The starting design is a 122-residue nanobody modelled against the large ribosomal subunit protein uL24 of Synechococcus sp. All structures and outcomes here come from computation, and no affinity has been measured.

Target sequence: MATASPTRTKMRIRKGDTVQVIAGKDKGKTGEVLRTLPWENRVVVQGVNLRTRHVKPAQEGESGRIVTEEASLHASNVMVYSTDKKVASRVEIVVDKDGNKKRKLKKTGELLD

Starting nanobody: QVQLQESGGGLVQPGGSLRLSCSASGSTFGIISMGWYRQALGKQRELVANISISGKIFYIDSVKGRFTISRDNAKNMVYLQMNSLKPEDTAVYFCNARPPDPYDPGRIVLYWGQGTQVTVSS

Here is the predicted structure of the unmutated complex.
């Protein structure tokens, strides 16, 4: 019996990175990555892909309420963003003098770690 | 429930300054960050600045160097000092807070204040 299982995509975007949306309705927006969903190759970016949800009332007789939250977006729709150089860039992995892997912006040379 | 109350908006000439304040009251336990969004006429609401409970700060490019966010954790207050204001900064500014959802505690949601108008014009 053979089954196809989804594979986890190795993601170079991490929680805390600043990213720019490069495709879709929020193209051009920047924000901090709040969390990653590596299984799905998705990220949640602060202030991006906002949606509202109706929440049931807490007490009988009260109106429900509306809350806002960020929906996830596919990681291919964002790139790590340099606020200093104002440019989105792909990330490459480099090795420092101690042998530790670091993430580096290809366009700017900035180290992210 | 978290209640947010903004103040400090108004009309100012280009190059001027305003300081926005926001207080959070009610069920403030577990708030992980507070911040400011803005919405210009005919546009979507956009993040401006955020400050986490640990003190980590984010600004969008268009305000970096001109705006300063700060908070007083003991009072659940957040402030936005806006200097060198430009007409492009004209918008309704909304305070936000990120508490746990009382009906789904593993979920963090945004709560909004009522908004305060900032108008930058000659």
């Amino acid at each position: 019996m053979a089954t196809a299982s989804p594979t986890r995509t190795k993601m170079r975007i991490r929680k805390g990175d600043t990213v720019q949306v490069i495709a879709g309705k929020d193209k051009g927006k920047t924000g901090e990555v709040l969390r990653t969903l590596p299984w799905e190759n998705r990220v949640v970016v602060q202030g991006v892909n906002l949606r509202t949800r109706h929440v049931k009332p807490a007490q009988e007789g009260e109106s429900g309420r509306i809350v806002t939250e960020e929906a996830s977006l596919h990681a291919s729709n964002v790139m790590v963003y340099s606020t200093d150089k104002k440019v989105a860039s792909r990330v490459e992995i480099v090795v420092d003098k101690d042998g530790n892997k670091k993430r580096k912006l290809k366009k700017t040379g900035e180290l992210l770690d | 429930q978290v209640q947010l109350q903004e103040s400090g908006g108004g009309l100012v000439q280009p190059g001027g300054s305003l300081r926005l304040s926001c207080s959070a009251s009610g069920s403030t336990f577990g708030i992980i960050s507070m911040g400011w969004y803005r919405q210009a006429l005919g546009k979507q609401r956009e993040l401006v600045a955020n400050i986490s409970i640990s003190g980590k700060i984010f600004y969008i490019d268009s305000v970096k160097g001109r705006f300063t966010i700060s908070r007083d954790n003991a009072k659940n207050m957040v402030y936005l000092q806006m200097n060198s204001l430009k007409p492009e900064d004209t918008a309704v500014y909304f305070c936000n807070a990120r508490p746990p959802d009382p009906y789904d505690p593993g979920r963090i949601v945004l709560y909004w204040g009522q908004g305060t108008q900032v108008t930058v014009s000659s």

Each chain is numbered sequentially, with no antibody numbering scheme, and residues belong to the binder unless marked as the target's.

The nanobody uses its framework as well as its loops. In the framework, Tyr37 and Leu47 rest on target Gly47 and Gln46, while Gln44, Asp61 and Trp112 hydrogen-bond to target Lys29, Tyr81 and Thr68, respectively. In CDR2, Asn50 hydrogen-bonds to target Gln46, Lys56 pairs with target Glu32, and Phe58 covers target Thr18, Thr30 and Gly31. CDR3 runs along the target strand from Arg65 to Glu70, making salt bridges, side-chain contacts and a backbone hydrogen bond. Each mutant is built on the running best and compared with it, beginning with this design.

Is p.Pro102Ile tolerated without loss of affinity?

Prediction: Yes, with affinity about unchanged. Pro102 in CDR3 only grazes target Arg65, and isoleucine finds no lasting partner. Nearby, Asp101 switches its salt bridge from target Arg65 to Arg35, and Tyr103 loses touch with that same Arg65, which suggests an adaptable stretch of loop. The starting design remains the running best.

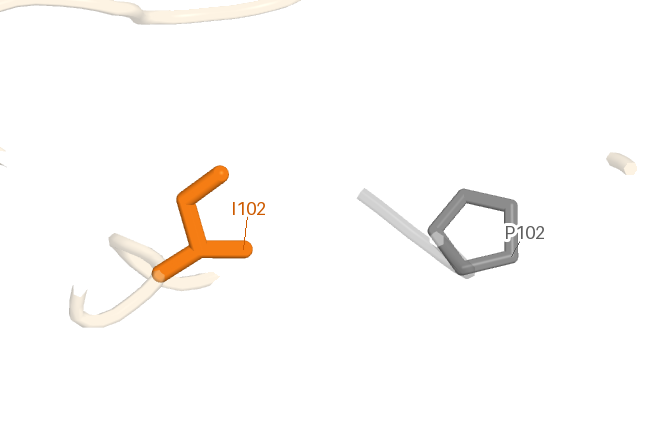
The p.Pro102Ile site, with the old side chain in gray and the new in orange; target residues, blue in these close-ups, are too distant to appear. Only one of the repeated predictions is pictured each time, with dashes for its possible hydrogen bonds; the text counts only contacts that most of the models share.

How does p.Arg98Leu affect complex formation with the target?

Prediction: Complex formation is strongly disfavoured. Arg98 in CDR3 lies against target Gln46 and forms a salt bridge with target Glu70. With leucine, no reliable binding arrangement emerges. The likely reason is that a shorter, uncharged side chain cannot partner the glutamate. The replacement is dropped.

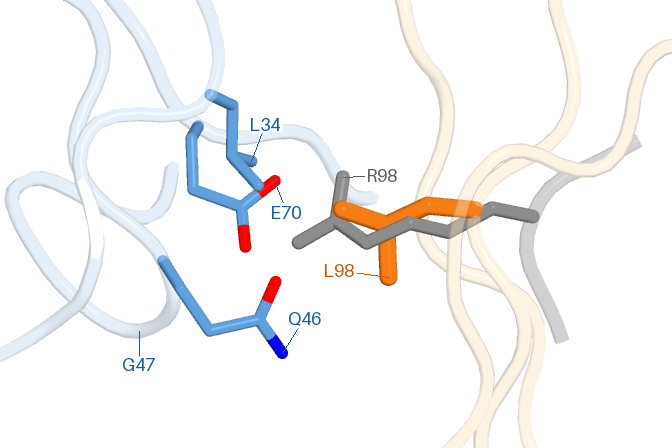
The p.Arg98Leu site with target Leu34, Gln46, Gly47 and Glu70.

Does p.Pro102Asp hurt binding?

Prediction: No, binding is essentially unchanged. Like isoleucine, aspartate makes no steady contact in place of proline's faint one. Asp101 and Tyr103 let go of target Arg65, and Arg107 of target Glu69, at no evident cost. Position 102 accepts both a greasy and a charged residue, so it probably contributes little. Proline stays.

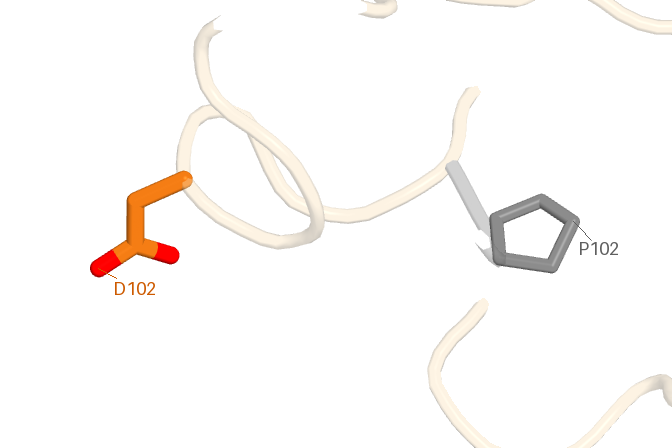
The p.Pro102Asp site, with no target residue near enough to draw.

Does p.Ser33Phe + p.Tyr103Trp help or hurt?

Prediction: It hurts badly. Ser33 in CDR1 just brushes target Gln46, while Tyr103 in CDR3 nestles against target Val55, Ala58 and Arg65. Both replacements add bulk, and the mutant cannot be placed on the target with confidence. Crowding at either site is plausible, but their effects cannot be separated. Neither is kept.

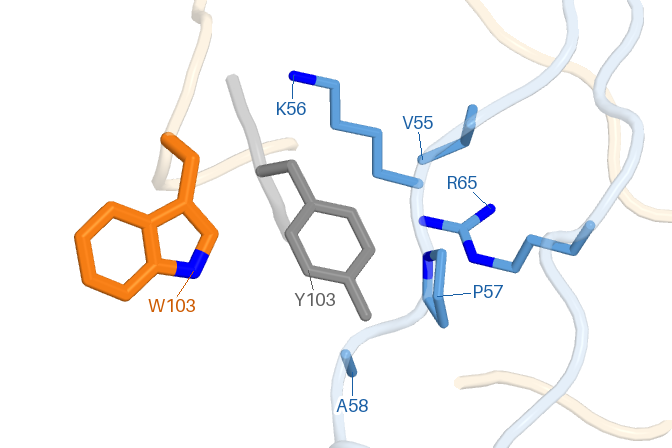
The p.Tyr103Trp replacement laid onto the earlier pose, with target Val55, Lys56, Pro57, Ala58 and Arg65.

Is p.Arg98Leu + p.Tyr103His tolerated without loss of affinity?

Prediction: No, much affinity is lost. Leucine again removes the charge facing target Glu70, and histidine offers target Val55, Ala58 and Arg65 a smaller, more polar ring. The modelled complex is unreliable. Since p.Arg98Leu does comparable damage alone, this discarded mutant shows only that histidine fails to rescue it.

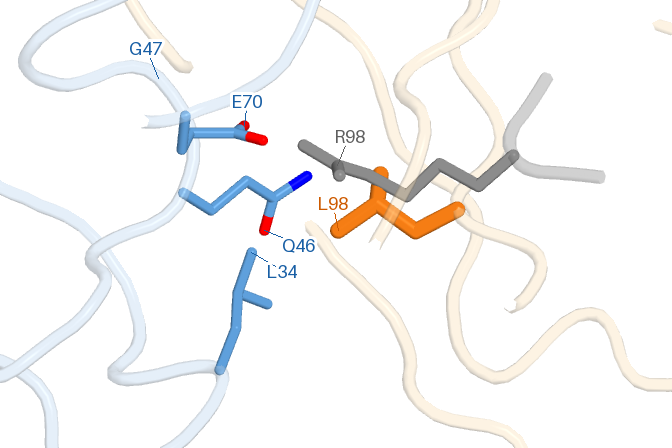
The p.Arg98Leu site in this mutant, with target Leu34, Gln46, Gly47 and Glu70.

Predict the outcome of p.Val109Lys on complex formation.

Prediction: Complex formation is disfavoured. Val109 in CDR3 makes a hydrophobic contact with target Val67, whereas the lysine mutant has no well-defined placement. A long, charged side chain probably suits this nonpolar spot poorly, especially with target Arg53 nearby. Valine is retained.

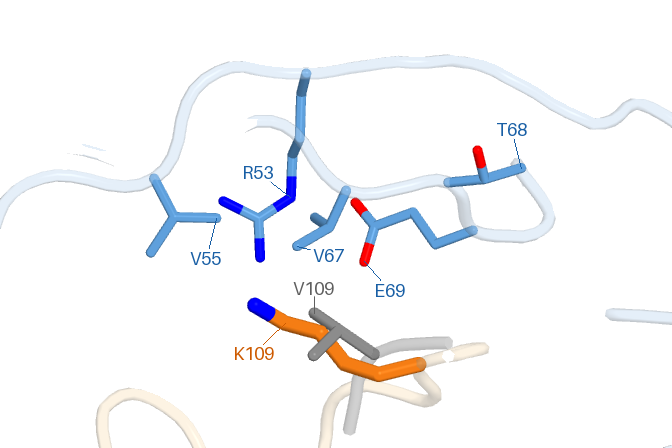
The p.Val109Lys site with target Arg53, Val55, Val67, Thr68 and Glu69.

Does p.Arg107Tyr hurt binding?

Prediction: No, binding stays much the same. Arg107 in CDR3 pairs with target Glu69 but also sits near the like charge of target Arg53. Tyrosine, which only skims that arginine, removes attraction and repulsion together, and the two may cancel. Asp61 and Tyr111 also gain contacts with target Lys86 and Arg65, respectively. The running best is unchanged.

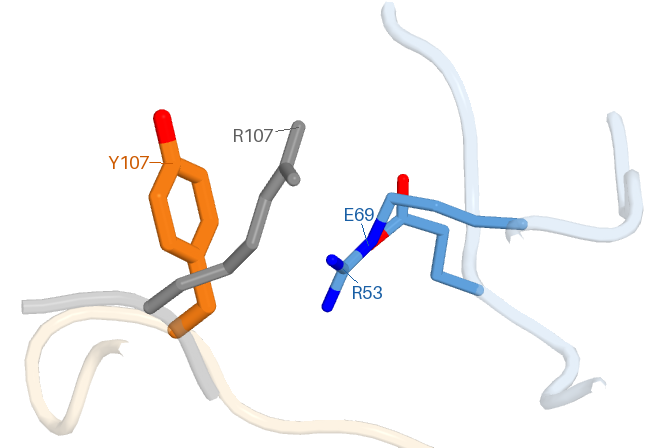
The p.Arg107Tyr site with target Arg53 and Glu69.

Does p.Pro102Leu + p.Leu110Ile help or hurt?

Prediction: It hurts. Pro102 has little contact to lose, but Leu110 in CDR3 both leans on target Thr68 and shares a backbone hydrogen bond with it. The mutant's position on the target is uncertain. Given the tolerance seen at 102, suspicion falls on isoleucine, whose branch next to the backbone could disturb that fit, though it is not tested alone. Both are dropped.

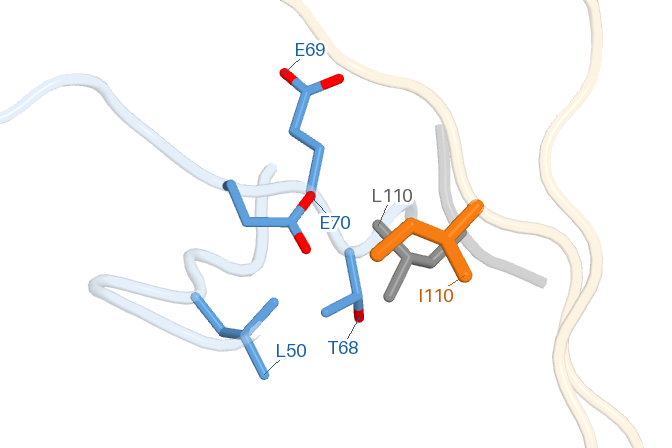
The p.Leu110Ile site with target Leu50, Thr68, Glu69 and Glu70.

Is p.Phe58His + p.Asp101Glu tolerated without loss of affinity?

Prediction: Yes, affinity is about the same. In CDR2, histidine keeps phenylalanine's contacts with target Thr30 and Gly31, gives up target Thr18, and adds a hydrogen bond to that Thr30. In CDR3, the longer Glu101 pairs with target Arg35 instead of Arg65. Each replacement preserves a basic feature, a flat ring or a negative charge, which may explain the even result. Neither is adopted.

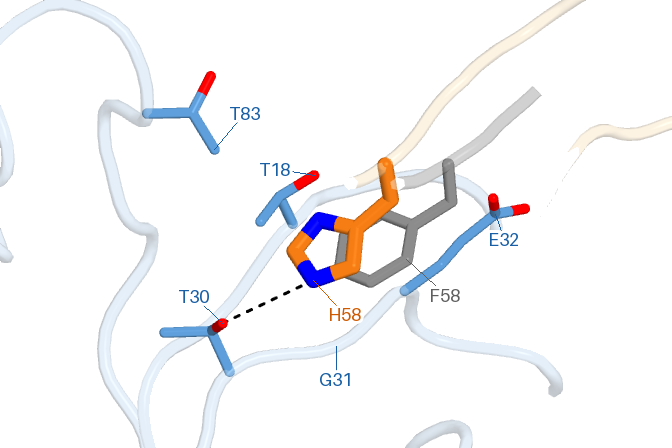
The p.Phe58His site with target Thr18, Thr30, Gly31, Glu32 and Thr83.

What does p.Ile53Asn do to complex formation?

Prediction: Complex formation is favoured. Neither isoleucine nor asparagine at this CDR2 position touches the target steadily, so direct contacts do not explain the gain. A polar residue may suit the loop's shape or exposure better. This mutant becomes the running best. In its model, Asp101 pairs with target Arg53 and framework Gln1 rests on target Arg65.

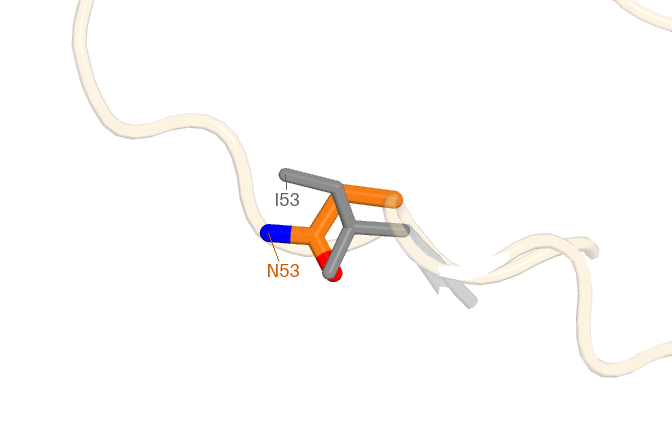
The p.Ile53Asn site, with no target residue close enough to show.

Does p.Lys56Val + p.Tyr103Leu hurt binding?

Prediction: Yes, it hurts binding. Valine in CDR2 loses lysine's salt bridge to target Glu32 and makes no stable contact of its own. Leucine at 103 still reaches target Arg65, but not target Val55 or Ala58. Gln1 and Tyr111 also lose target Arg65, and Asp101 loses target Arg53. Either replacement could be responsible, and neither is kept.

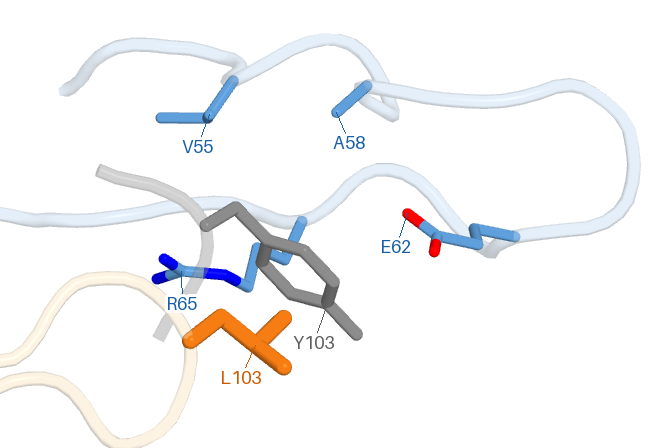
The p.Tyr103Leu site with target Val55, Ala58, Glu62 and Arg65.

Does p.Phe58Ile + p.Tyr111Phe help or hurt?

Prediction: It hurts severely. In the running best, Phe58 lies on target Gly31, and Tyr111 in CDR3 hydrogen-bonds to target Arg65 while touching target Val67. The mutant yields no trustworthy complex. Isoleucine lacks a flat face to lay over glycine, and phenylalanine lacks tyrosine's hydroxyl, so either loss may matter. Both are rejected.

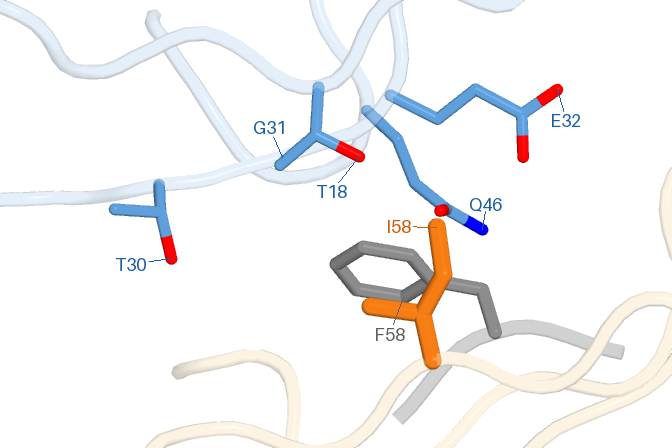
The p.Phe58Ile site with target Thr18, Thr30, Gly31, Glu32 and Gln46.

Is p.Arg98Thr + p.Tyr103Asn tolerated without loss of affinity?

Prediction: No, affinity falls sharply. Threonine cannot reproduce the Arg98 salt bridge to target Glu70, and asparagine has no ring to spread over target Val55, Ala58 and Arg65. No dependable arrangement is found. The result fits a need for arginine at 98, although the second replacement prevents a clean attribution. The running best stands.

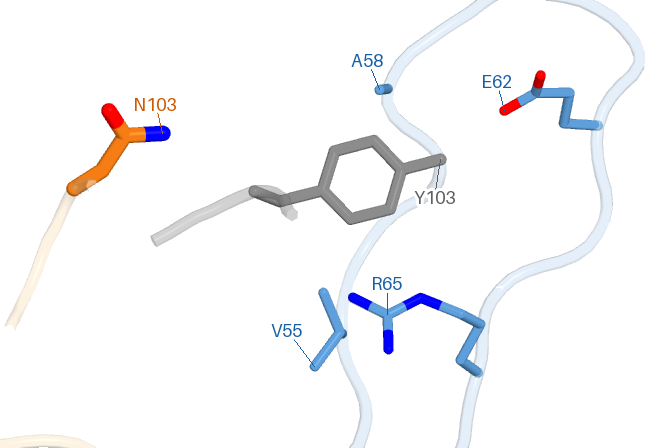
The p.Tyr103Asn replacement laid onto the earlier pose, with target Val55, Ala58, Glu62 and Arg65.

Predict the effect of p.Lys56Leu + p.Tyr103Asn on complex formation.

Prediction: Complex formation is strongly disfavoured. Arg98 is intact this time, yet the binder's placement is still unresolved. Leucine removes the charge opposite target Glu32, and asparagine again takes away the ring at 103. As with the valine and leucine pair, the two sites change together, so blame cannot be divided. The mutant is set aside.

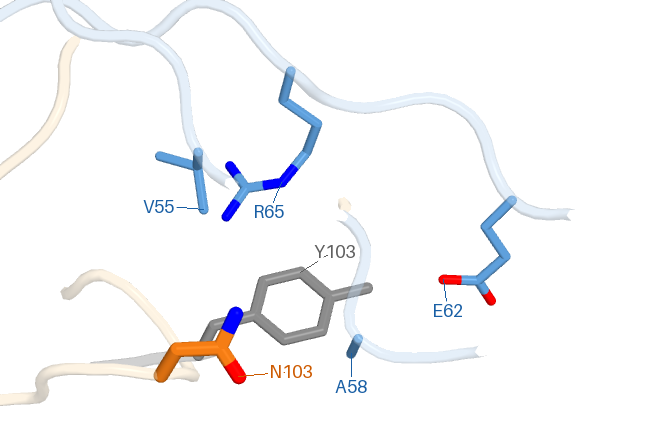
The p.Tyr103Asn replacement in this mutant, overlaid on the earlier pose with target Val55, Ala58, Glu62 and Arg65.

Does p.Tyr103Phe + p.Tyr111Pro hurt binding?

Prediction: Yes, it hurts binding greatly. Phenylalanine preserves the ring that meets target Val55, Ala58 and Arg65. Proline is more drastic, removing the side chain that engages target Arg65 and Val67 and constraining the backbone beside Leu110. The complex cannot be modelled convincingly. Proline is the likelier cause, though this is unproven, and both tyrosines stay.

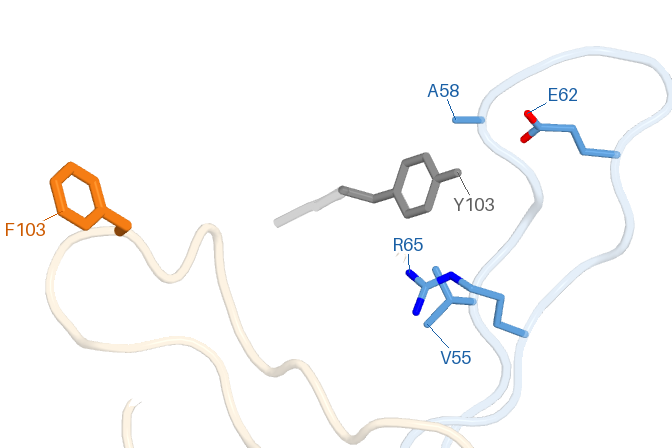
The p.Tyr103Phe replacement laid onto the earlier pose, with target Val55, Ala58, Glu62 and Arg65.

Does p.Gly30Ser help or hurt?

Prediction: Neither. This CDR1 position has no persistent target contact as glycine or serine, so a small added side chain apparently disturbs little. Lys56 sits more snugly against target Glu32, without a clear benefit. The replacement is not adopted here.

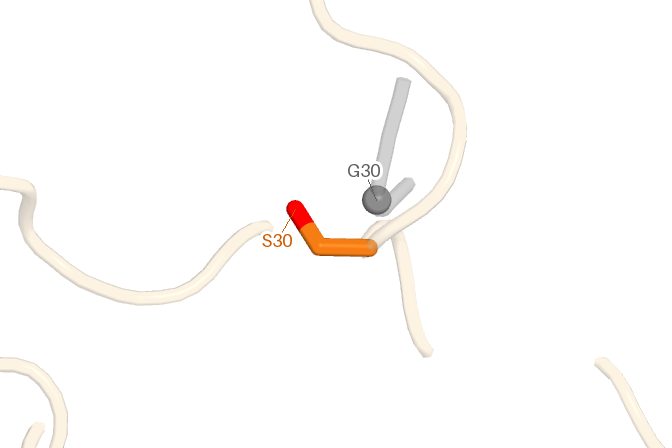
The p.Gly30Ser site, with no target residue within drawing range.

Is p.Leu110Ala tolerated without loss of affinity?

Prediction: No, affinity is lost. Alanine hardly reaches target Thr68, and the backbone hydrogen bond disappears too, suggesting that leucine's side chain helps hold the two strands together. The salt bridges from Lys56 to target Glu32 and Asp101 to target Arg53 also go. New contacts from Tyr37 to target Gln46 and Phe58 to target Thr18 do not compensate. Leucine stays.

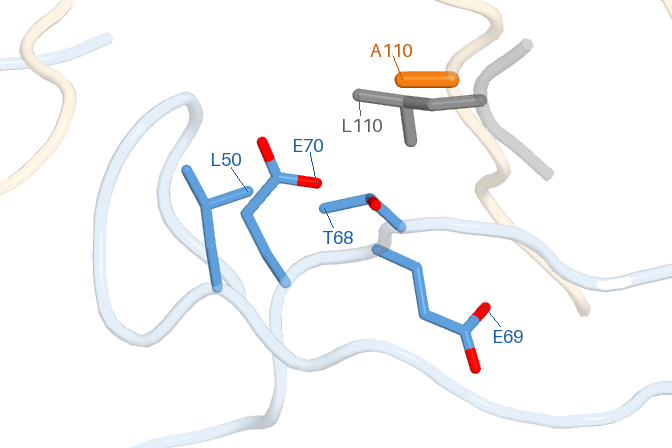
The p.Leu110Ala site with target Leu50, Thr68, Glu69 and Glu70.

How does p.Ile108Ser affect complex formation?

Prediction: Complex formation is favoured. Isoleucine and serine at this CDR3 position both make only glancing contact with target Glu69. Neighbouring Arg107 comes to rest against target Arg35, while Gln1 leaves target Arg65. These shifts do not clearly explain the gain, but shedding a little-used hydrophobic side chain may let the loop settle. The mutant, which also carries Asn53, becomes the running best.

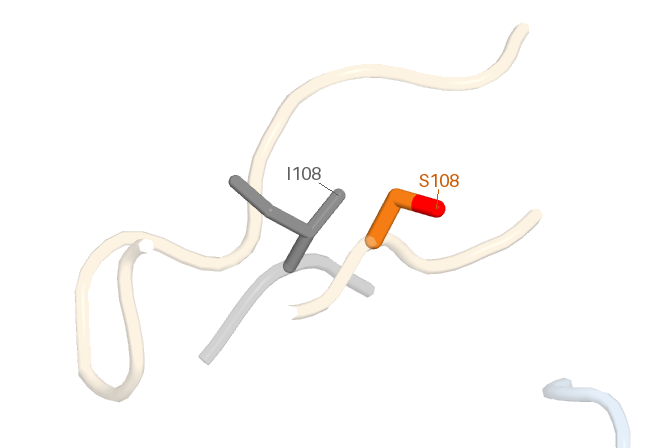
The p.Ile108Ser site, with no target residue near enough to include.

Does p.Gly30Ser + p.Pro99Ala hurt binding?

Prediction: No, it helps. Neither position has a steady target contact before or after, and Lys56 even loses a hydrogen bond to the backbone of target Gly16, so contacts offer no explanation. Removing proline may relax CDR3 next to Arg98. Ser30 made little difference earlier, which points toward Ala99, but that was in a different background and alanine is never tested alone. Both are carried forward.

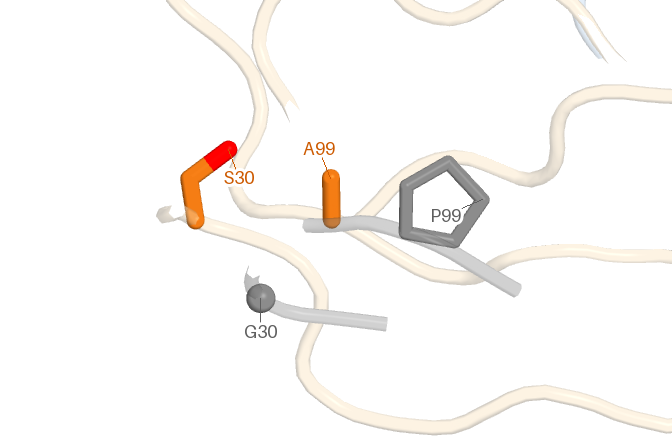
The p.Gly30Ser and p.Pro99Ala sites, with no target residue close enough to draw.

The overall best design carries p.Gly30Ser + p.Ile53Asn + p.Pro99Ala + p.Ile108Ser. It is predicted to bind far better than the starting design, with moderate confidence in the modelled interface.

Final nanobody: QVQLQESGGGLVQPGGSLRLSCSASGSTFSIISMGWYRQALGKQRELVANISNSGKIFYIDSVKGRFTISRDNAKNMVYLQMNSLKPEDTAVYFCNARAPDPYDPGRSVLYWGQGTQVTVSS

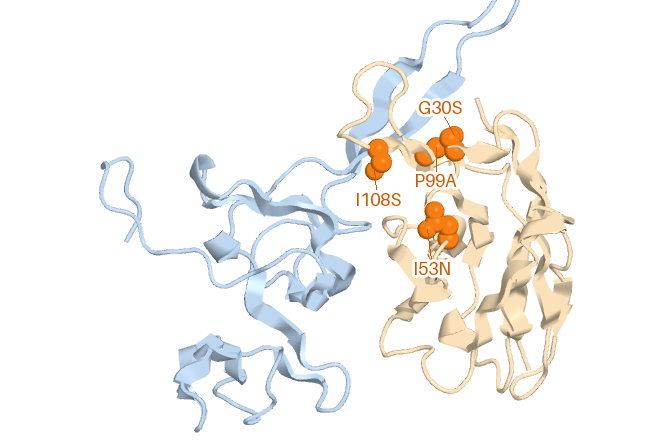
The whole final complex, with the target in pale blue, the binder in pale orange and the side chains that differ from the start as orange spheres.

Against this target, the predictions favour preserving the CDR3 grip on the strand from target Val67 to Glu70. That means a long, positive side chain at 98 for target Glu70, a compact hydrophobic one at 109 for target Val67, and leucine at 110, with its backbone hydrogen bond, for target Thr68. Losing the charge at 98, adding one at 109 and shrinking 110 each weaken predicted binding on their own. Asn50 and the framework contacts, including Trp112, persist but are untested.

On weaker evidence from paired replacements, the predictions favour lysine at 56 for target Glu32, a flat ring at 58 over target Thr30 and Gly31, and tyrosines at 103 and 111. Every mutant altering either tyrosine fares worse, although neither is a steady contact in the final model. Position 101 accepts either acidic residue and moves among target arginines, while 102 and 107 tolerate the changes tried without gaining from them.

The predicted gains all come from positions with little or no direct contact: smaller polar residues replacing isoleucine at 53 and 108, and serine at 30 together with alanine at 99. The predictions therefore favour adjusting the loops around the main contacts while leaving those contacts intact.